The target was an ASCH domain-containing protein from Clostridia.

Target sequence: MKALSLTQPWATLMAAGLKRIETRSWGTKYRGRVIIHAAKGFPPYARQLCGRHPFLDALHGLGISSRDFPFGALIATADLYDIVRIVDGFVFPDEPELSFGDYSPGRYAWYYRDVKKIDPIPYKGALGLFEVDLNKEDN

Starting minibinder sequence: SLREAVERIEALMREDGKFMPELQRERILNGPSLDYAKDNLLAVAFQALAKNKKAYEEVDRILAEV

Here is the predicted structure of the unmutated complex.
Amino acid sequence: MKALSLTQPWATLMAAGLKRIETRSWGTKYRGRVIIHAAKGFPPYARQLCGRHPFLDALHGLGISSRDFPFGALIATADLYDIVRIVDGFVFPDEPELSFGDYSPGRYAWYYRDVKKIDPIPYKGALGLFEVDLNKEDN
Amino acid sequence: SLREAVERIEALMREDGKFMPELQRERILNGPSLDYAKDNLLAVAFQALAKNKKAYEEVDRILAEV
Repeated sequence: MKALSLTQPWATLMAAGLKRIETRSWGTKYRGRVIIHAAKGFPPYARQLCGRHPFLDALHGLGISSRDFPFGALIATADLYDIVRIVDGFVFPDEPELSFGDYSPGRYAWYYRDVKKIDPIPYKGALGLFEVDLNKEDN
Repeated sequence: SLREAVERIEALMREDGKFMPELQRERILNGPSLDYAKDNLLAVAFQALAKNKKAYEEVDRILAEV
């Protein structure tokens, strides 16, 4: 199964269904189920955003803070159903979704639906869309 | 001023090939308070400039002047 790594708080916002579009500088032809991976790093800029509108408000609405974040773990699955390049004529989402991503021209919007949380599974992340074998990793 | 801060941050973003959607720009400039504007401007700029440490530190400096 394919997985994508997101930095916190974006990973938790996606796992909770508050963030449904992930923007990236690259696209893929893959469509289907994707595991959401929470990156192990928690850089200073991301920590700052957790304490400010609109991220603080979203986390407060979920009843959590940055102290509750999983890191370096698989935390949810979601259905990747479309990827659209951000060019002239792109239809920007409404708030708060717009405030949860970088919609600069030339980037790609990855559309997710049907998100399902899982109990966090420690797992090493990788760049891009990477393969995860949940059946038998020891074998 | 807030307008000057927005223009300076937009210039930093453009140097990195990044862009503030017009809807967000309008909400920031016409928002209910300076605190609202600063928070939203920070969120837009930090996400756009995440991989450019010098740039996002400059964002903090620009916002401190407002």

All structures and effects on binding described here were computed, not measured.

The first variant carried F46Q, in helix 3 of the binder, where Phe46 lay against target Tyr45, Gln48 and Leu49. Predicted binding was greatly reduced relative to the starting design. The variant could not be placed on the target with confidence. A flexible, polar glutamine probably could not replace the broad nonpolar face of the ring.

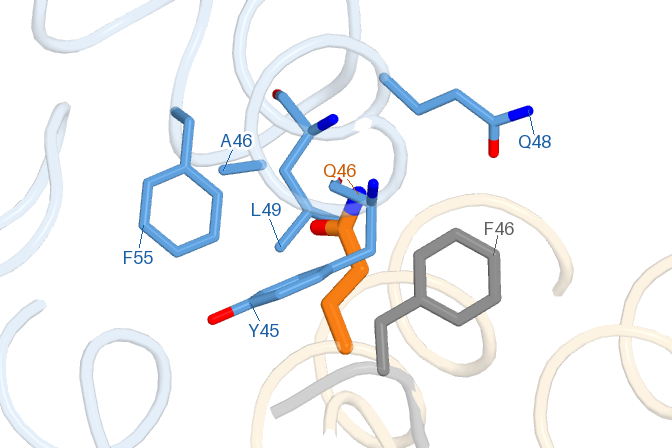
F46Q laid onto the earlier design's pose, with the old side chain in gray, the new one in orange and target residues, including Tyr45, Gln48 and Leu49, in blue. In every panel, a dashed line is a polar contact in that particular model; some don't hold up in repeat predictions, and the text doesn't count them.

The substitution A50T changed a binder loop alanine that rested on target Tyr45. It ranked worse than the starting design, and no reliable complex was obtained. The branched, hydroxyl-bearing threonine may have fitted against the tyrosine ring less easily than a methyl group.

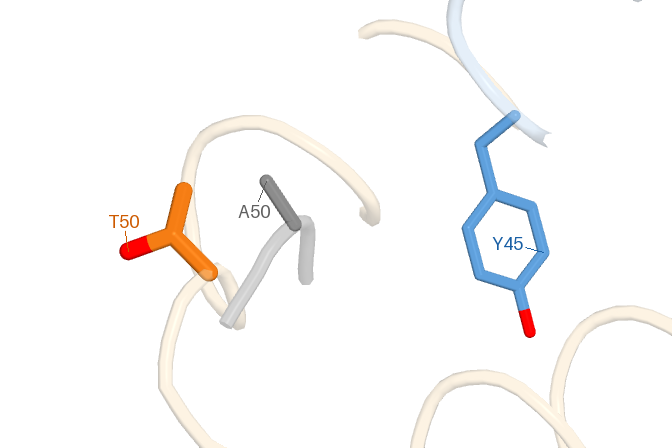
A50T beside target Tyr45.

K18D reversed the charge of a binder loop residue. Lys18 formed a salt bridge with target Asp102 and touched Ser104, while lying close to the like charge of target Arg107. The substitution was predicted to impair binding severely, and the binding mode became uncertain. Aspartate presumably turned attraction to Asp102 into repulsion, which any pull toward Arg107 did not offset.

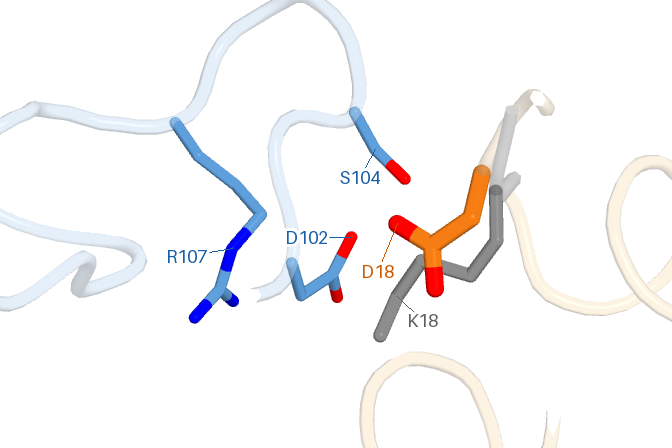
K18D laid onto the earlier design's pose, near target Asp102, Ser104 and Arg107.

In binder helix 3, L42F put an aromatic ring in place of a leucine that contacted target Leu49 and Arg52. The variant was inferior to the starting design by the score and had no well-defined placement. Because both residues are hydrophobic, the bulk or rigidity of phenylalanine was the likely difficulty.

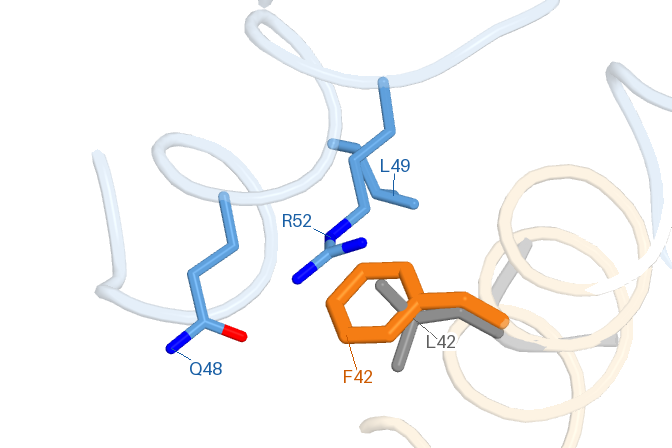
L42F with target Gln48, Leu49 and Arg52.

P21G replaced the binder loop proline that sat against target Phe92. The result was a large predicted loss, with no dependable model of the complex. Glycine offers no side chain to an aromatic ring and leaves the backbone much freer, so both lost packing and a looser loop could have contributed.

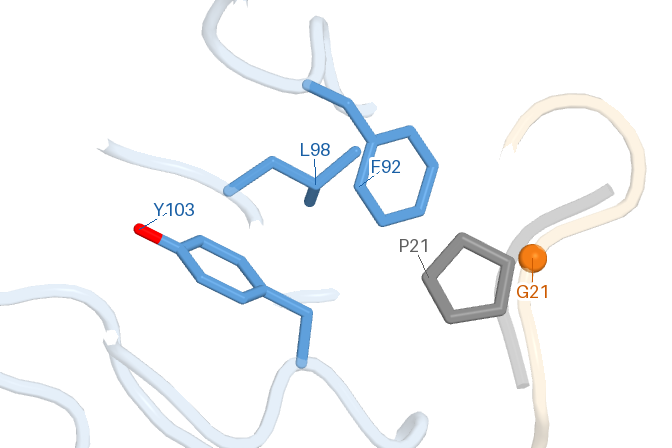
P21G laid onto the earlier design's pose, near target Phe92, Leu98 and Tyr103.

R27P altered binder helix 2, where Arg27 lay along target Glu95 and formed a salt bridge with it. The variant ranked far worse than the starting design, and its position on the target was unresolved. Proline removes the charge and also tends to disrupt helices; this variant alone could not separate the two effects.

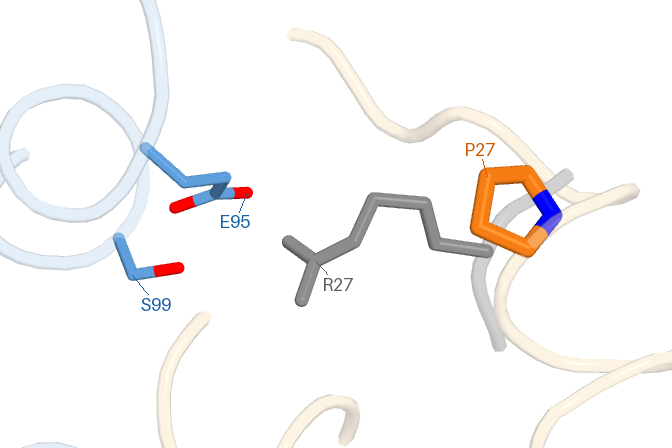
R27P laid onto the earlier design's pose, beside target Glu95 and Ser99.

R27A exchanged the same arginine, the partner of target Glu95, for a small residue that favors helices. Predicted binding was again sharply reduced, and no trustworthy pose emerged. Since alanine should have preserved the helix, loss of the arginine's charge and packing was the simplest explanation for both results at this position.

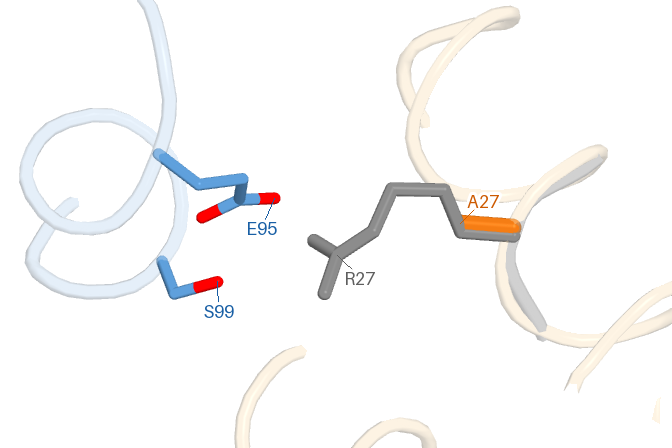
R27A laid onto the earlier design's pose, beside target Glu95 and Ser99.

L42V shortened the binder leucine that met target Leu49 and Arg52. Predicted binding was essentially unchanged, and the starting design remained the running best. Val42 kept the contact with Arg52 but no longer reached Leu49, while binder Asp39 gained a hydrogen bond to the backbone of target His53. These changes may have roughly cancelled.

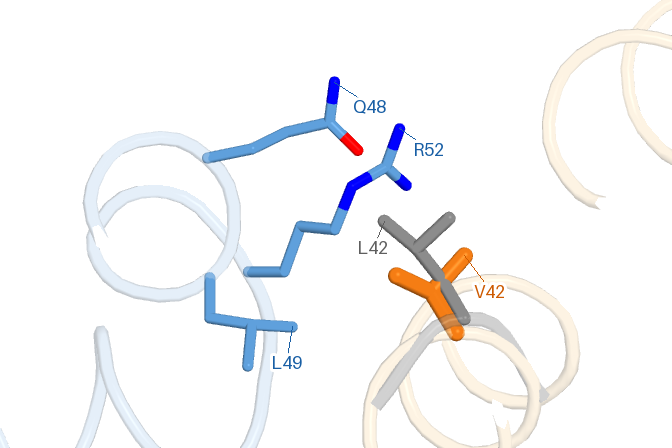
L42V with target Gln48, Leu49 and Arg52.

L42E introduced a negative charge at the same binder position, next to target Leu49 and Arg52. It was predicted to impair binding greatly and gave no reliable interface. Although glutamate can pair with arginine, the cost of partly burying a carboxylate beside Leu49 probably dominated. Together, the variants at position 42 suggested a preference for an aliphatic side chain of moderate size.

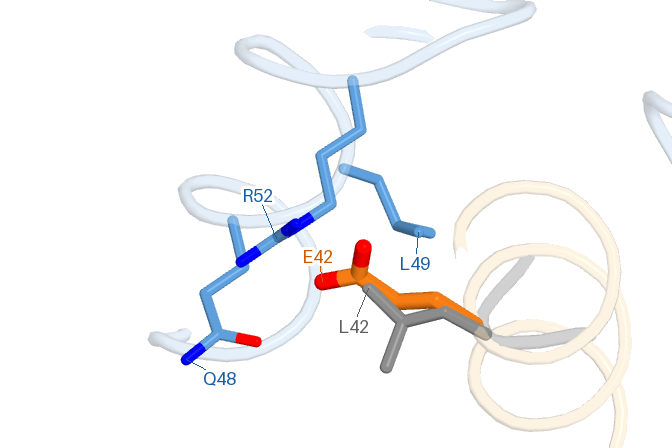
L42E laid onto the earlier design's pose, with target Gln48, Leu49 and Arg52.

A48N placed an amide in binder helix 3, where Ala48 only grazed target Asp102. The variant ranked far worse than the running best, and its bound arrangement was uncertain. So slight a contact did not explain the loss. The alanine may have occupied a tight space, either at the interface or within the binder's own fold.

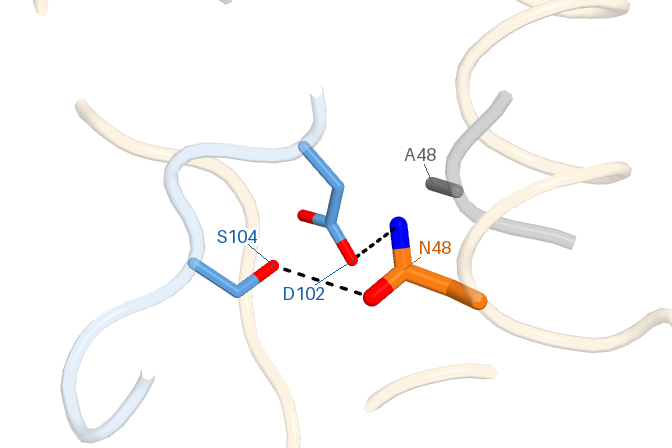
A48N near target Asp102 and Ser104.

A48Y put a large aromatic side chain on that same binder position at the edge of target Asp102. Predicted binding was reduced relative to the running best, again without a dependable pose. Crowding was plausible, but tyrosine cost less than the smaller asparagine, so volume alone could not account for the results.

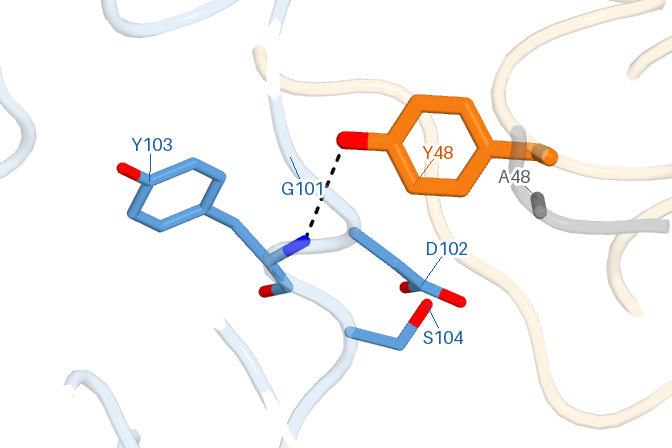
A48Y with target Gly101, Asp102, Tyr103 and Ser104.

K18Q replaced the binder lysine that paired with target Asp102 and touched Ser104 with a neutral polar residue. A large predicted loss followed, and the complex could not be modelled with confidence. Removing the charge was thus damaging even without reversing it, which pointed to the salt bridge as the likely contribution of Lys18.

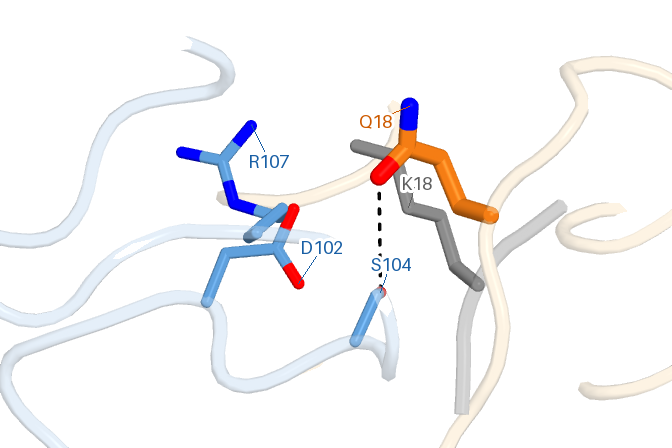
K18Q near target Asp102, Ser104 and Arg107.

L23Q changed a leucine in binder helix 2 that made only glancing contact with target Leu98. The substitution was predicted to improve binding, and this variant became the running best. Gln23 settled against Leu98, while binder Gln24 lost its hydrogen bond to the backbone of that target residue. Glutamine may have suited a partly exposed site, packing through its methylene groups with its amide toward water, although the exchange of contacts did not clearly explain the gain.

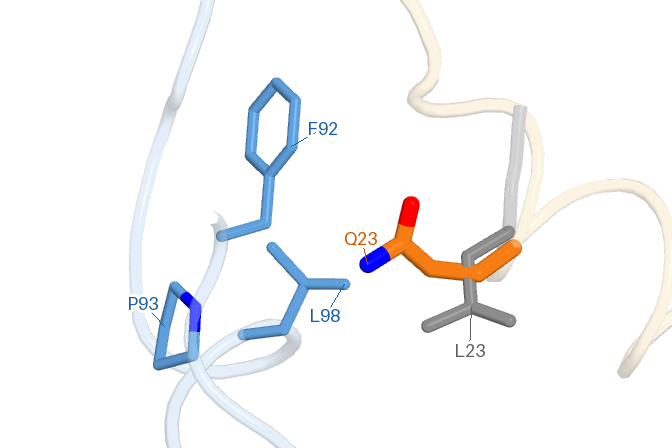
L23Q with target Phe92, Pro93 and Leu98.

F46Q was next applied to the design carrying L23Q, replacing the binder ring that covered target Tyr45, Gln48 and Leu49. The variant was far inferior to the running best by the score and had no credible placement. The apparent need for a large nonpolar side chain here had therefore persisted after the change in helix 2.

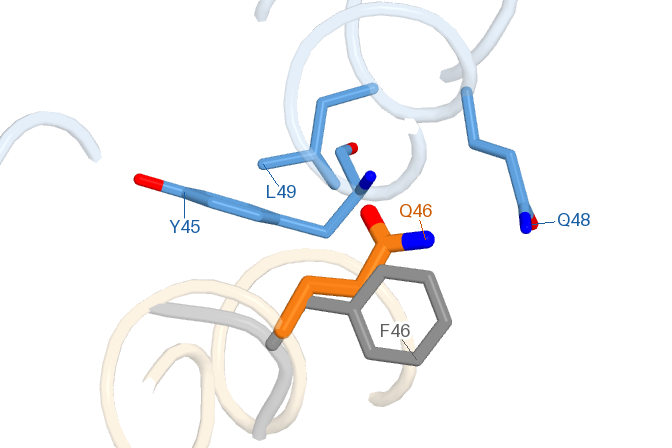
F46Q laid onto the earlier design's pose, with target Tyr45, Gln48 and Leu49.

Y56R, in binder helix 4, was also made on the L23Q background. Tyr56 had touched target Tyr45 in the starting design but had no consistent target contact in the running best. Predicted binding was improved, and the substitution was carried forward with L23Q. Arg56 lay against Tyr45, while binder Gln23 lost its packing with target Leu98. The long arginine side chain probably reached the ring more readily, and a cation–π attraction may have helped.

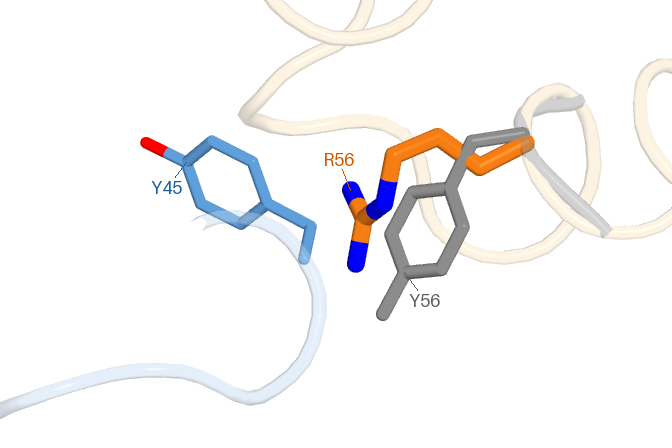
Y56R beside target Tyr45.

A48V was added to the design carrying L23Q and Y56R, enlarging the binder alanine that just brushed target Asp102. The variant ranked far worse, with no reliable bound structure, and the substitution was not retained. Polar, aromatic and branched aliphatic replacements had now all ranked below alanine. Limited room, together with their weaker tendency to form helices, was a possible common cause.

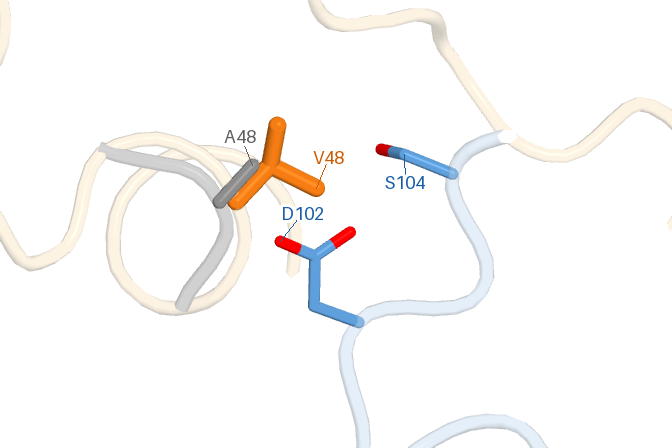
A48V laid onto the earlier design's pose, near target Asp102 and Ser104.

F19V, on the same background, changed a binder loop residue that contacted target Ser104 and Pro105 and hydrogen-bonded to Ser104 through its own backbone. It gave a predicted gain and became the running best. Val19 kept the hydrogen bond and the contact with Pro105 but no longer packed against Ser104. Binder Lys18 regained the packing with Ser104 that it had shown in the starting design. The smaller side chain may have let the loop seat the neighboring lysine more favorably.

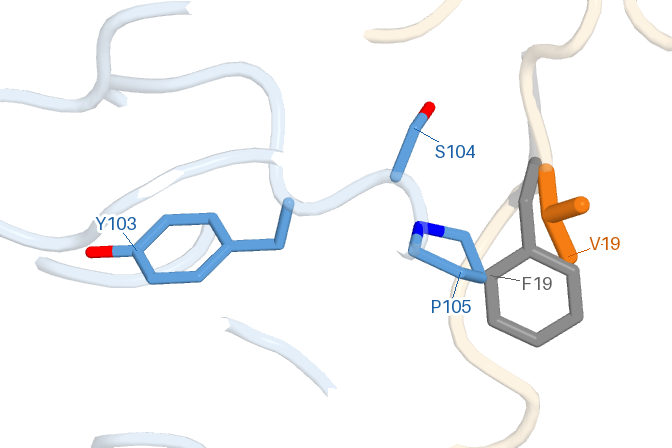
F19V with target Tyr103, Ser104 and Pro105.

The best design overall combined F19V, L23Q and Y56R. It ranked far better than the starting design, and its interface was predicted with confidence.

Final minibinder sequence: SLREAVERIEALMREDGKVMPEQQRERILNGPSLDYAKDNLLAVAFQALAKNKKAREEVDRILAEV

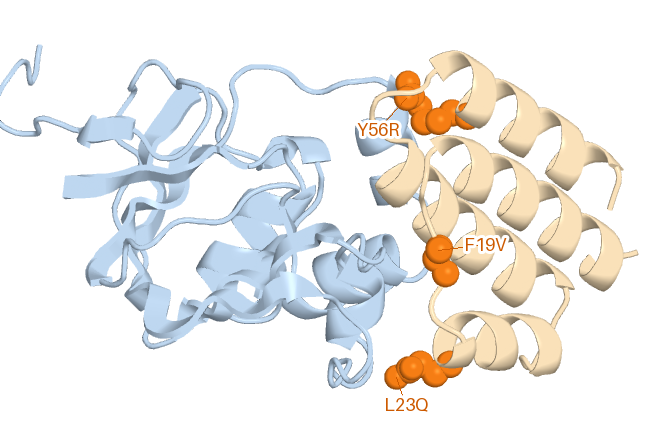
The whole final complex, with the target in pale blue, the binder in pale orange and the side chains that differ from the start as orange spheres.

Taken together, the predictions favored a binder that covered the target patch around Tyr45, Gln48 and Leu49 with well-fitted, largely nonpolar side chains. On the binder, this meant an aromatic ring at position 46, leucine or valine at 42 and a small alanine at 50. Arginine was preferred to tyrosine at binder position 56, where it also met target Tyr45. Elsewhere, the predictions favored positive side chains opposite the target's acidic residues, with binder Lys18 facing Asp102 and binder Arg27 facing Glu95. They also favored proline at binder position 21 against target Phe92, valine over phenylalanine at 19 beside target Pro105, and glutamine over leucine at 23, which touched target Phe92 and Leu98 in the final model.

Other binder residues contributed to the modelled interface but were never varied, so their preferences remained untested. Gln47 lay among target Trp10, Phe55, Phe100 and Gly101, hydrogen-bonding to Trp10 and to the backbone of Ser99 and Gly101. Binder Asp39 formed a salt bridge with target Arg52 and a hydrogen bond to the backbone of His53. Binder Gln24 and Ala43 rested on target Leu98 and Phe55, respectively, and binder Asp60 hydrogen-bonded to target Gln48.

The predictions disfavored removing the positive charge at binder position 18 or 27, replacing Phe46 with glutamine or Pro21 with glycine, putting an acidic or aromatic side chain at 42, and enlarging Ala48 or Ala50. Sparse contact with the target was a poor guide to where change was tolerated: replacing binder Leu23 or Tyr56 gave predicted gains, whereas every replacement tried for Ala48 gave a predicted loss.